Scientist: Let's start with the pieces. The target is a CHASE domain-containing protein from Streptomyces, and the binder is a 67-residue helical minibinder.

Target sequence: MTSAVITLCVALTGYFATYLNGLRLSQRERSLERLNRQLAELYGPLLALVEANHGAYRMFSRLHPRDDGRNLFQHHPDRPGDQPPTDEELAEWRTWTEAIILPNQRAMRQILTTKADLLVEPEMPGLLMELYVFSAIDEIELPRWVTGTRTQLPQEYPAGAATRYVRARFDELKRKQTRLLGSRG

Starting design: RRREFERFYRSLQARAAGNERARAYLAEDQQDFRAQGYSVSDDFDMEIFVEEYLEPFAKFLAREEAR

Folding the sequences together gives this model.
């Protein structure tokens, strides 16, 4: 093997190694940029909004305790000793719904429609689709139960499941972000 | 603390075992907790269960025991 052939092979190997390392660093930067957007624009805001609405339900129920210690939203007409909400409690909850619950739900829907490309999944998860649909139904139904056709508070959406999903995705992406930042150091 | 929450939960279950009204109350709490999509296997959800379900139940159970 001539010295010129060996020299050329070494030079080409060095060139390709440098080129491949540049591609790897560029891919890592794009991945980190996407993770940062996913956390800041989709999963972080969603988590804050679902937790804020849970906090509103919790605070309202603590301000309006049932005699047996049960949560006001656990009202069930068939239960012995059930204590339904009073008209004053329903009127006050309407105020909280209009001031807190509905605005937060609108923000969640805005995020879901404008940031869907940041989802970890290739399609909208069923749980997030339910969040969208039930929050949209609330815009229609919550005004109606003031008119006396509905006296029960709506509790059909599994808020706990939604929170757990969003928190799991947020934590997953934070771990990925930490790994990518650590590999740069 | 997870172990403290589990210990508290087991204590309440034991105290409720001989009281039909207390068992029914706790069963309804468990059903509602699951219907909201929570799971006791998740540490955060377990904290919610203690604070929002078990603490009120403990007060109810204490009243039942005084009868």
């Amino acid at each position: 093997m001539t010295s010129a052939v060996i020299t050329l092979c070494v030079a080409l190997t060095g060139y390709f190694a440098t080129y491949l390392n540049g591609l790897r660093l560029s891919q890592r930067e794009r991945s980190l940029e996407r993770l940062n957007r996913q956390l800041a624009e989709l999963y972080g805001p969603l988590l804050a909004l679902v937790e804020a609405n849970h906090g509103a339900y919790r605070m309202f129920s603590r301000l309006h305790p049932r005699d047996d210690g049960r949560n006001l939203f656990q009202h069930h007409p068939d239960r012995p000793g059930d204590q339904p909400p009073t008209d004053e409690e329903l009127a006050e909850w309407r105020t909280w719904t209009e001031a807190i619950i509905l605005p937060n739900q609108r923000a969640m829907r805005q995020i879901l429609t404008t940031k869907a490309d940041l989802l970890v999944e290739p399609e909208m998860p069923g749980l997030l689709m339910e969040l969208y649909v039930f929050s949209a139904i609330d815009e229609i139904e919550l005004p109606r139960w003031v008119t006396g056709t509905r006296t029960q508070l709506p509790q059909e959406y599994p808020a706990g499941a939604a929170t757990r999903y969003v928190r799991a995705r947020f934590d997953e992406l934070k771990r990925k972000q930490t790994r990518l930042l650590g590999s740069r150091g | 603390r997870r172990r403290e929450f589990e210990r508290f939960y087991r204590s309440l279950q034991a105290r409720a075992a001989g009281n039909e009204r207390a068992r029914a109350y706790l069963a309804e709490d468990q059903q509602d907790f699951r219907a909201q999509g929570y799971s006791v296997s998740d540490d955060f959800d377990m904290e919610i269960f203690v604070e929002e379900y078990l603490e009120p139940f403990a007060k109810f159970l204490a009243r039942e025991e005084a009868r």

How does the starting design sit?

Colleague: Two binder helices and the loop between them cover a target surface rich in arginine. On helix 2, Y25 lies on the target's D68 and R70 and hydrogen-bonds to their backbone, while E28 forms salt bridges with R70 and R79. In the loop, G37's backbone bonds to R164, Y38 reaches H54 and lies on G160, and D42 pairs with R167. On helix 3, D45 pairs with R164, E52 with R58, and R63 holds the backbone of D67. All of this is computed, not measured: the poses are models, and each change in binding is a structure predictor's rating of that variant's interface.

Scientist: Trial 1 is the mutation P56G on helix 3. P56 only grazes the target's G69. What happens?

Colleague: Predicted affinity falls sharply, so the parent stays as it is. The model gives no reliable placement for G56, so its contacts can't be read. Glycine has no side chain and loosens helices, so the likely cost is to the helix's shape more than to one small contact.

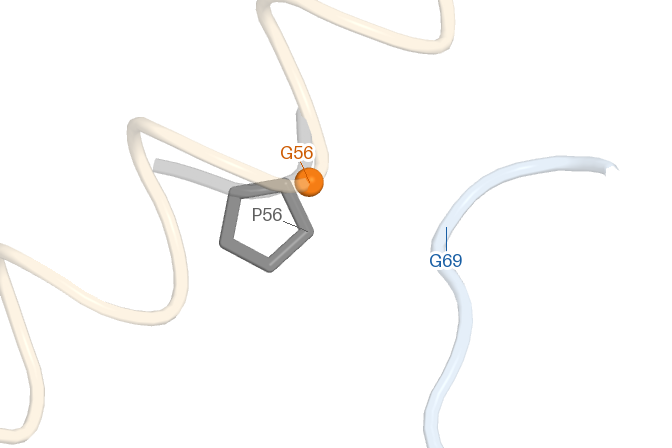
Close-up of P56G laid onto the parent's pose, with the old side chain gray, the new one orange and the target's G69 blue. These views use one predicted model apiece and draw its polar contacts as dashes; only those that persist from model to model count as bonds in the text.

Scientist: Trial 2 is R63K, near the end of helix 3. R63's side chain hydrogen-bonds to the backbone of the target's D67. Does lysine do the same job?

Colleague: The variant is predicted to bind about as well as the parent, which is kept. K63 sits near D67 without the hydrogen bond. Both side chains are positive and D67 is negative, so the shared charge may be enough here.

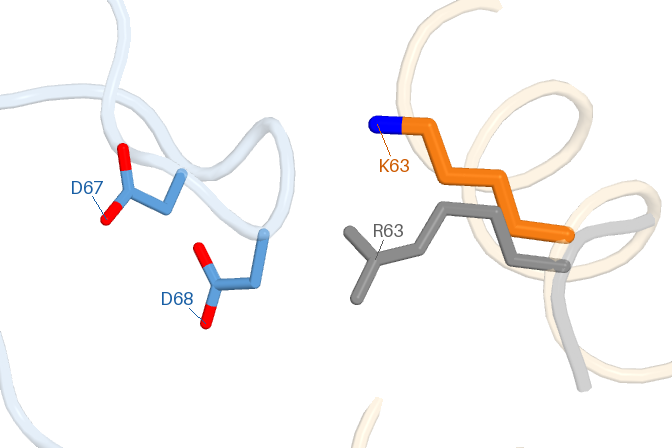
Close-up of R63K beside the target's D67 and D68.

Scientist: Trial 3 pairs Y25W with E51R. Y25 lies on D68 and R70 and bonds to their backbone; E51, on helix 3, just brushes R58.

Colleague: This pair is predicted to weaken binding, and the parent is unchanged. W25 still covers D68, G69 and R70 but loses both hydrogen bonds, and R51 comes near R62. Either the lost bonds or an arginine placed among arginines could be responsible; the pair can't separate them.

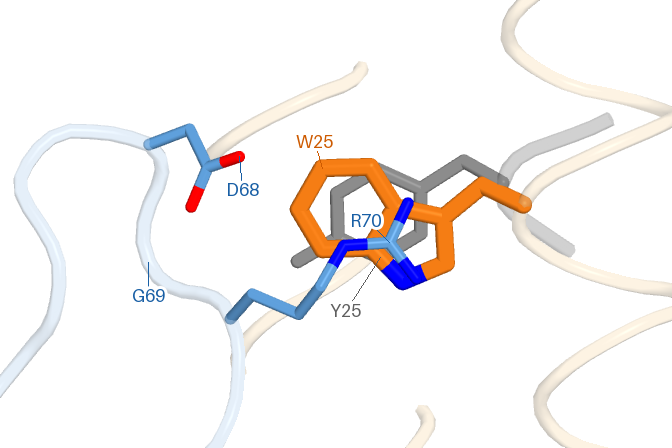
Close-up of Y25W against the target's D68, G69 and R70.

Scientist: Trial 4 puts in two histidines, D42H and E51H. D42, in the loop, rests on R164 and has a salt bridge with R167, and E51 is still the residue brushing R58.

Colleague: Predicted affinity falls, so neither mutation is carried forward. H42 stays on R164 and gains a hydrogen bond to it, but the salt bridge to R167 is gone, and H51 only skims R62. Two negative charges are removed beside target arginines, which probably hurts, though the shares are unknown.

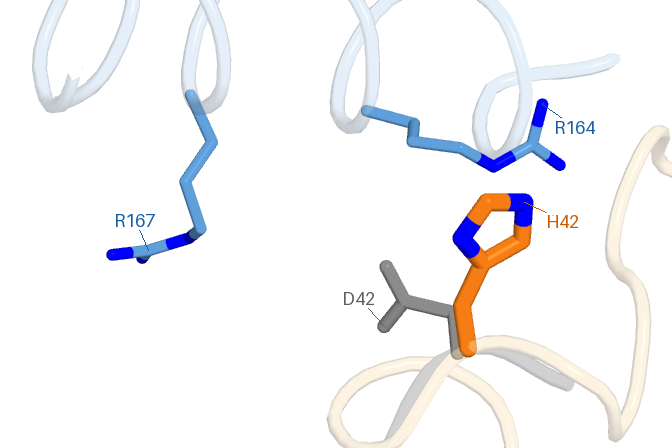
Close-up of D42H with the target's R164 and R167.

Scientist: Trial 5 is Y38S with Y53H. Y38 hydrogen-bonds to H54 and lies on G160; Y53, on helix 3, is just in reach of Q74.

Colleague: The double variant is predicted to bind much worse, and the parent holds. No trustworthy pose comes out, so the new contacts are unknown. Serine is too small to fill tyrosine's place, a plausible cause, but Y53H may contribute.

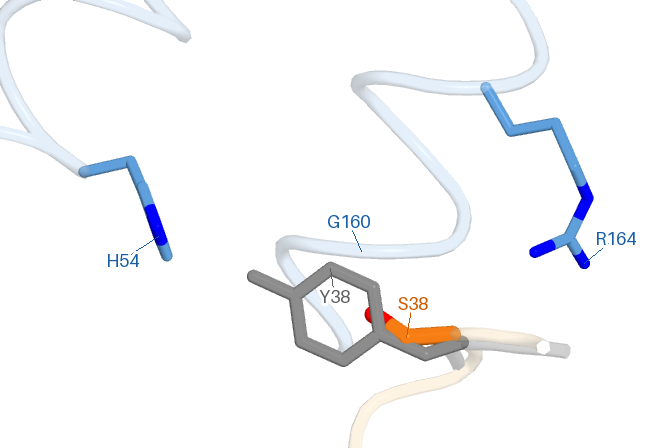
Close-up of Y38S laid onto the parent's pose, with the target's H54, G160 and R164.

Scientist: Trial 6 is F44W, at the start of helix 3, where F44 lies against R167. Does a larger aromatic ring help?

Colleague: There is no real change in predicted affinity, and F44 stays in the parent. W44 covers R167 just as F44 does. One flat aromatic ring probably does the work of another here.

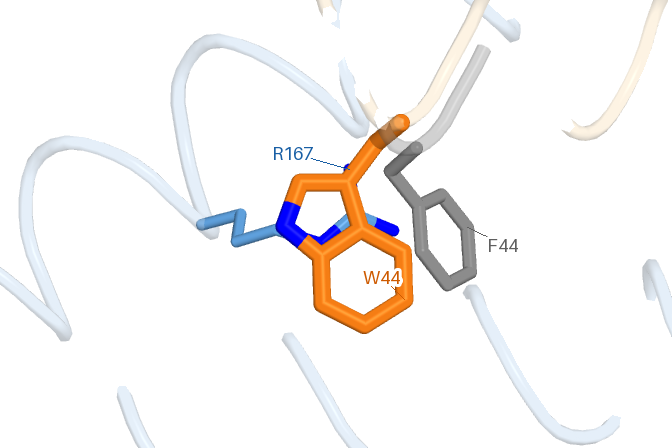
Close-up of F44W at the target's R167.

Scientist: Trial 7 changes both tyrosines to histidine, Y25H and Y38H. One holds D68 and R70, the other H54 and G160.

Colleague: Binding is predicted to weaken greatly, so both tyrosines remain. The modelled complex is too uncertain to show what the histidines touch. Histidine is smaller and more polar than tyrosine, so it likely covers less surface, but which site costs more is open.

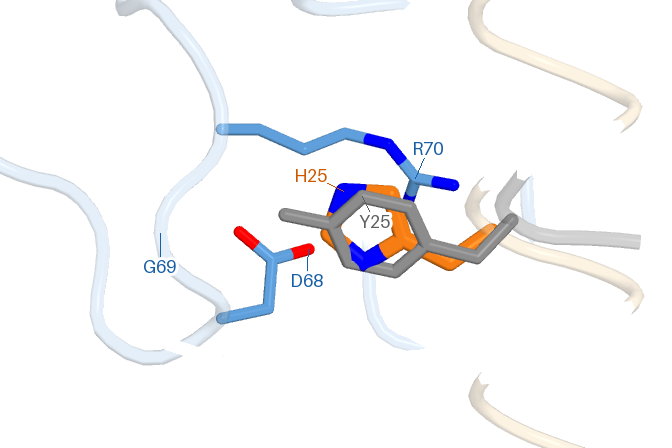
Close-up of Y25H near the target's D68, G69 and R70.

Scientist: Trial 8 is E28D with Y38E. E28 has salt bridges with R70 and R79 and lies along R79. Y38 has its contacts with H54 and G160.

Colleague: Predicted affinity drops a long way, and the parent stands. Again there is no dependable pose. Aspartate keeps the charge but is shorter, so it may not reach both arginines; glutamate gives up tyrosine's ring. Either could be to blame.

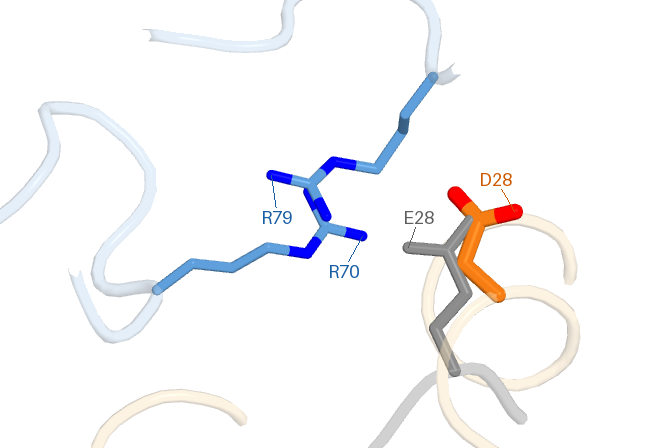
Close-up of E28D laid onto the parent's pose, with the target's R70 and R79.

Scientist: Trial 9 is Y25L with I48A. Y25 still has its D68 and R70 contacts, and I48, on helix 3, lightly touches H54.

Colleague: This one is predicted to bind far worse, so the parent carries on. Its interface isn't modelled clearly enough to list contacts. Leucine is greasy but can't form tyrosine's hydrogen bonds, and alanine shrinks I48; the loss can't be divided between them.

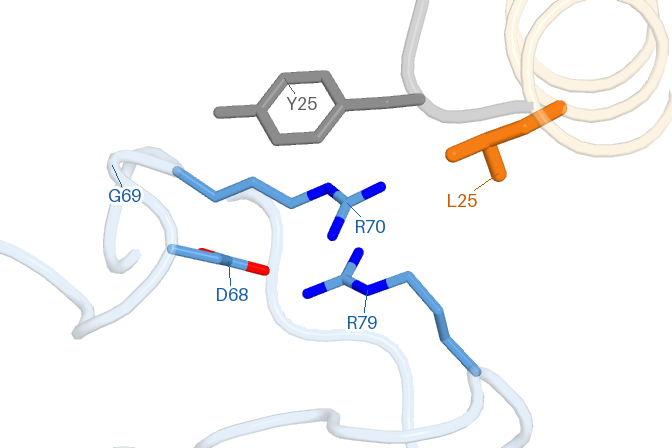
Close-up of Y25L laid onto the parent's pose, with the target's D68, G69, R70 and R79.

Scientist: Trial 10 is G37D with I48L. G37 hydrogen-bonds to R164 through its backbone, and I48 is again beside H54.

Colleague: A large predicted loss, and no change to the parent. The pose is unreliable here too. Glycine bends in ways other residues can't, so a side chain at 37 may disturb the loop, but I48L came along and the cause isn't isolated.

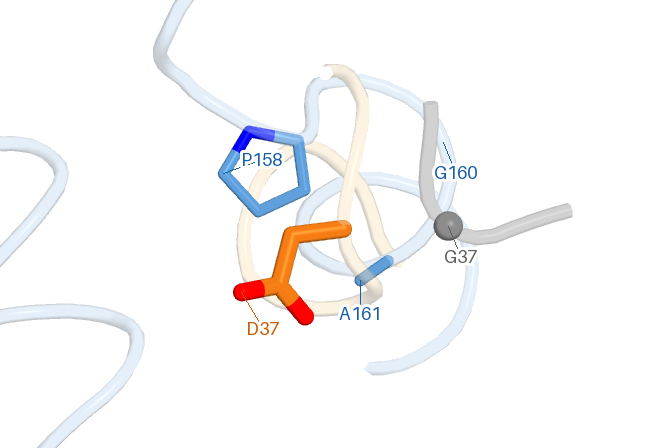
Close-up of G37D laid onto the parent's pose, with the target's P158, G160 and A161.

Scientist: Trial 11 is Y38F alone. It removes only the hydroxyl from the residue that bonds to H54 and lies on G160.

Colleague: Y38F is predicted to weaken binding, though not drastically, and Y38 stays. F38 still lies on G160, but the hydrogen bond to H54 is gone. With a single mutation, the lost hydroxyl is the likely reason.

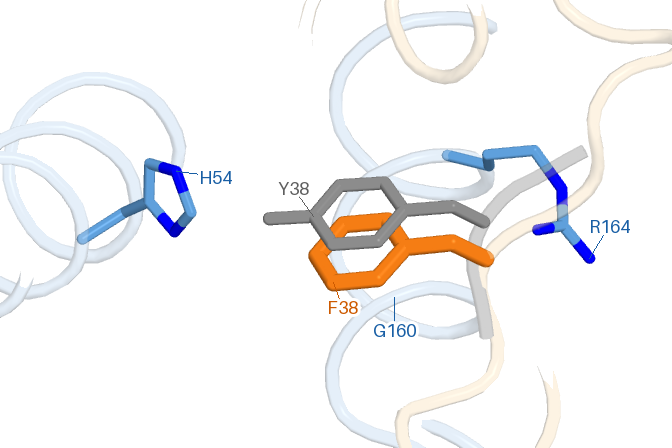
Close-up of Y38F with the target's H54, G160 and R164.

Scientist: Trial 12 is Y38L, which takes away the hydroxyl and the ring together.

Colleague: Predicted affinity falls much further than with phenylalanine, and the parent is kept. No clear pose emerges for L38. Set beside Y38F, this suggests that the aromatic ring matters even more than the hydroxyl.

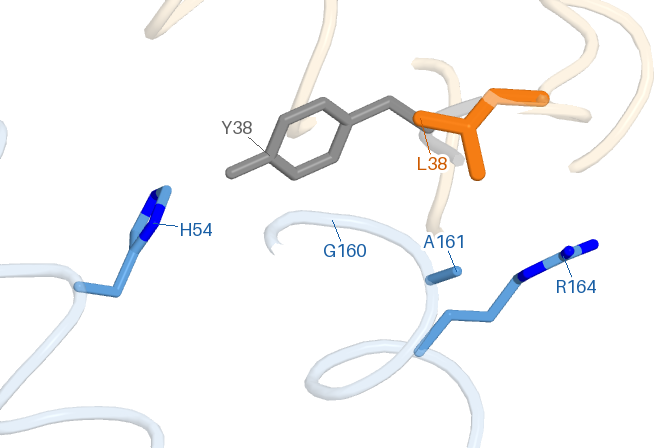
Close-up of Y38L with the target's H54, G160, A161 and R164.

Scientist: Trial 13 is S39D, the next loop residue. S39 makes only slight contact with R164.

Colleague: Predicted affinity rises, and S39D joins the parent. D39 makes the same slight contact with R164, with no new salt bridge in the model. A negative charge near a positive arginine is the likely benefit, though the contacts don't prove it.

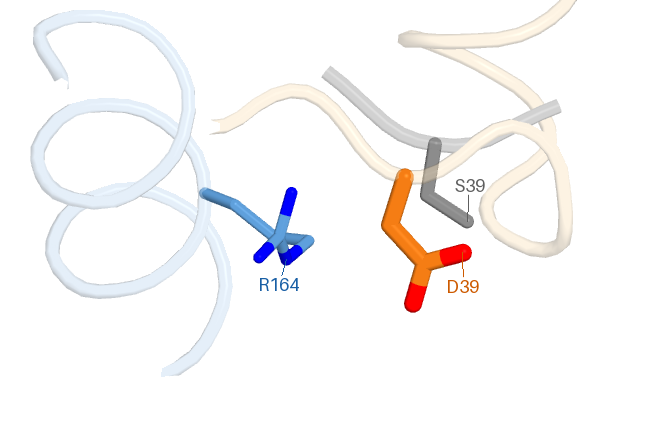
Close-up of S39D near the target's R164.

Scientist: Trial 14 tests Y25R on the new parent. Y25 is still bonded to the backbone of D68 and R70. Can arginine hold on there?

Colleague: It is predicted to bind worse, so the parent keeps Y25 along with D39. R25 bonds to the backbone of D68 and lies on R70, but F60 on helix 3 loses its contact with D68. Two positive charges, R25 and the target's R70, now sit close together and probably repel.

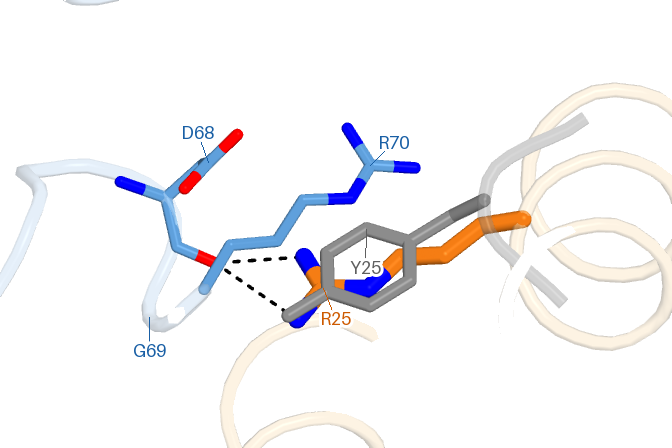
Close-up of Y25R with the target's D68, G69 and R70.

Scientist: Trial 15 is Q36A with F44Q. Q36, at the end of helix 2, bonds backbone to backbone with A159 and G160, and F44 lies on R167.

Colleague: The pair is predicted to strengthen binding, and both mutations enter the parent. A36 keeps the backbone bond to G160 but not the one to A159, Q44 still covers R167, and E52 now also rests on H54. These small shifts don't clearly explain the gain, and the pair doesn't show which mutation brings it.

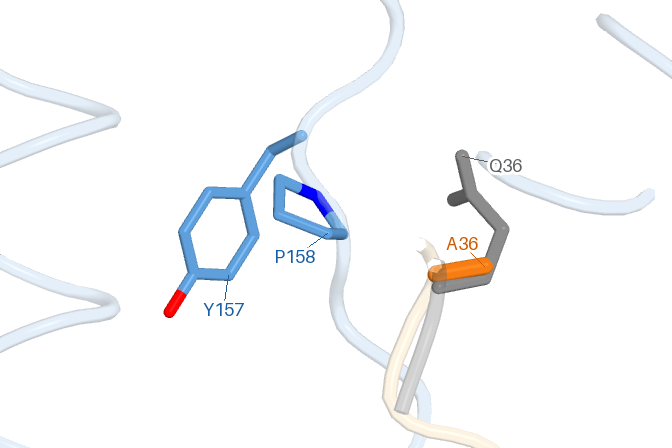
Close-up of Q36A with the target's Y157 and P158.

Scientist: Trial 16 is E52L, on helix 3. E52 hydrogen-bonds to H54 and lies against H54 and R58.

Colleague: Predicted affinity collapses, so E52 remains. The model can't place L52 with any certainty. Leucine has neither the charge to suit R58 nor a polar group for H54, which is probably why it fails to replace glutamate.

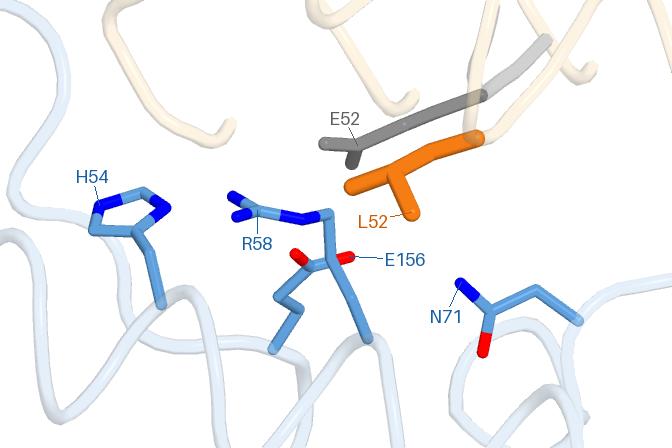
Close-up of E52L with the target's H54, R58, N71 and E156.

Scientist: Trial 17 is E28Q with E52Y. E28 has salt bridges with R70 and R79 and now lies on H76; E52 has the same H54 and R58 contacts.

Colleague: The double variant is predicted to bind much worse, and the parent is untouched. Its contacts can't be read reliably. Both mutations remove a negative charge facing arginine, a likely weakness, but their separate effects are unknown.

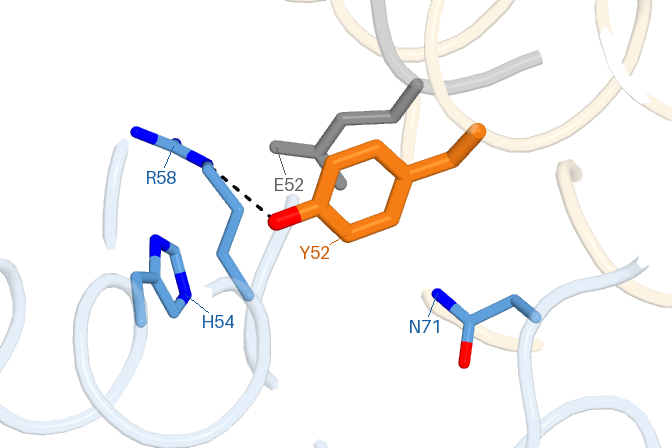
Close-up of E52Y with the target's H54, R58 and N71.

Scientist: Trial 18 is E51D with P56A. In this parent, E51 has a salt bridge with R58, and P56 rests on G69.

Colleague: Binding is predicted to weaken greatly, and the parent stays. D51 actually pairs with both R58 and R62, yet A56 hardly meets G69, F60 leaves D68, and R63 loses its bond to D67. The contacts lost around the end of helix 3 may outweigh the added salt bridge, but the contacts alone don't settle it.

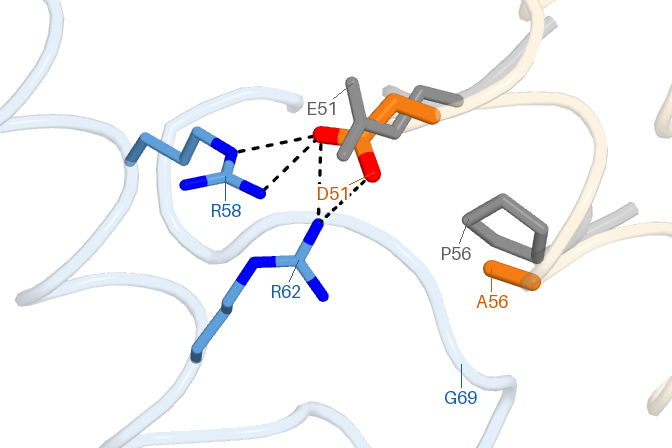
Close-up of E51D and P56A with the target's R58, R62 and G69.

Scientist: So which design is best overall?

Colleague: The parent carrying S39D, Q36A and F44Q, which is predicted to bind far better than the starting design.

Final design: RRREFERFYRSLQARAAGNERARAYLAEDQQDFRAAGYDVSDDQDMEIFVEEYLEPFAKFLAREEAR

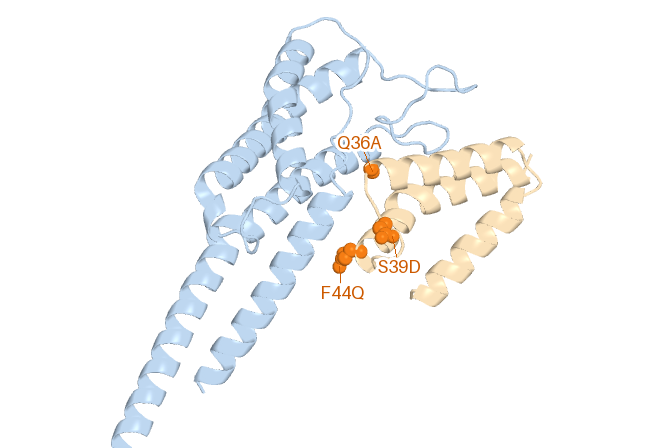
The whole final complex, with the target pale blue, the binder pale orange and the side chains that differ from the start shown as orange spheres.

Scientist: What does this target want from a binder?

Colleague: Mostly negative charge facing its arginines, plus two well-placed tyrosines. The predictions favor tyrosine at 38, for its ring on G160 and its hydroxyl near H54; phenylalanine costs something and leucine much more. They also favor tyrosine at 25, which covers D68 and R70 while bonding to their backbone. Arginine alone is worse there, and the other replacements lost in pairs.

Scientist: And the charged positions?

Colleague: Keep glutamate at 52, facing H54 and R58, since leucine alone is very costly. Aspartate at 39, near R164, is favored. Keeping acids at 28, 42, 45 and 51 fits the same pattern, but 45 is never tested and the others change only in pairs. At 63, arginine and lysine do equally well.

Scientist: What should be avoided?

Colleague: Adding positive charge beside the target's arginines, trading E52 for a greasy side chain, and replacing P56 with glycine. Changes at G37 and I48 look risky, though they are tested only in pairs. Position 44 is more tolerant: tryptophan matches phenylalanine, and glutamine is part of a pair that gains, as is alanine at 36.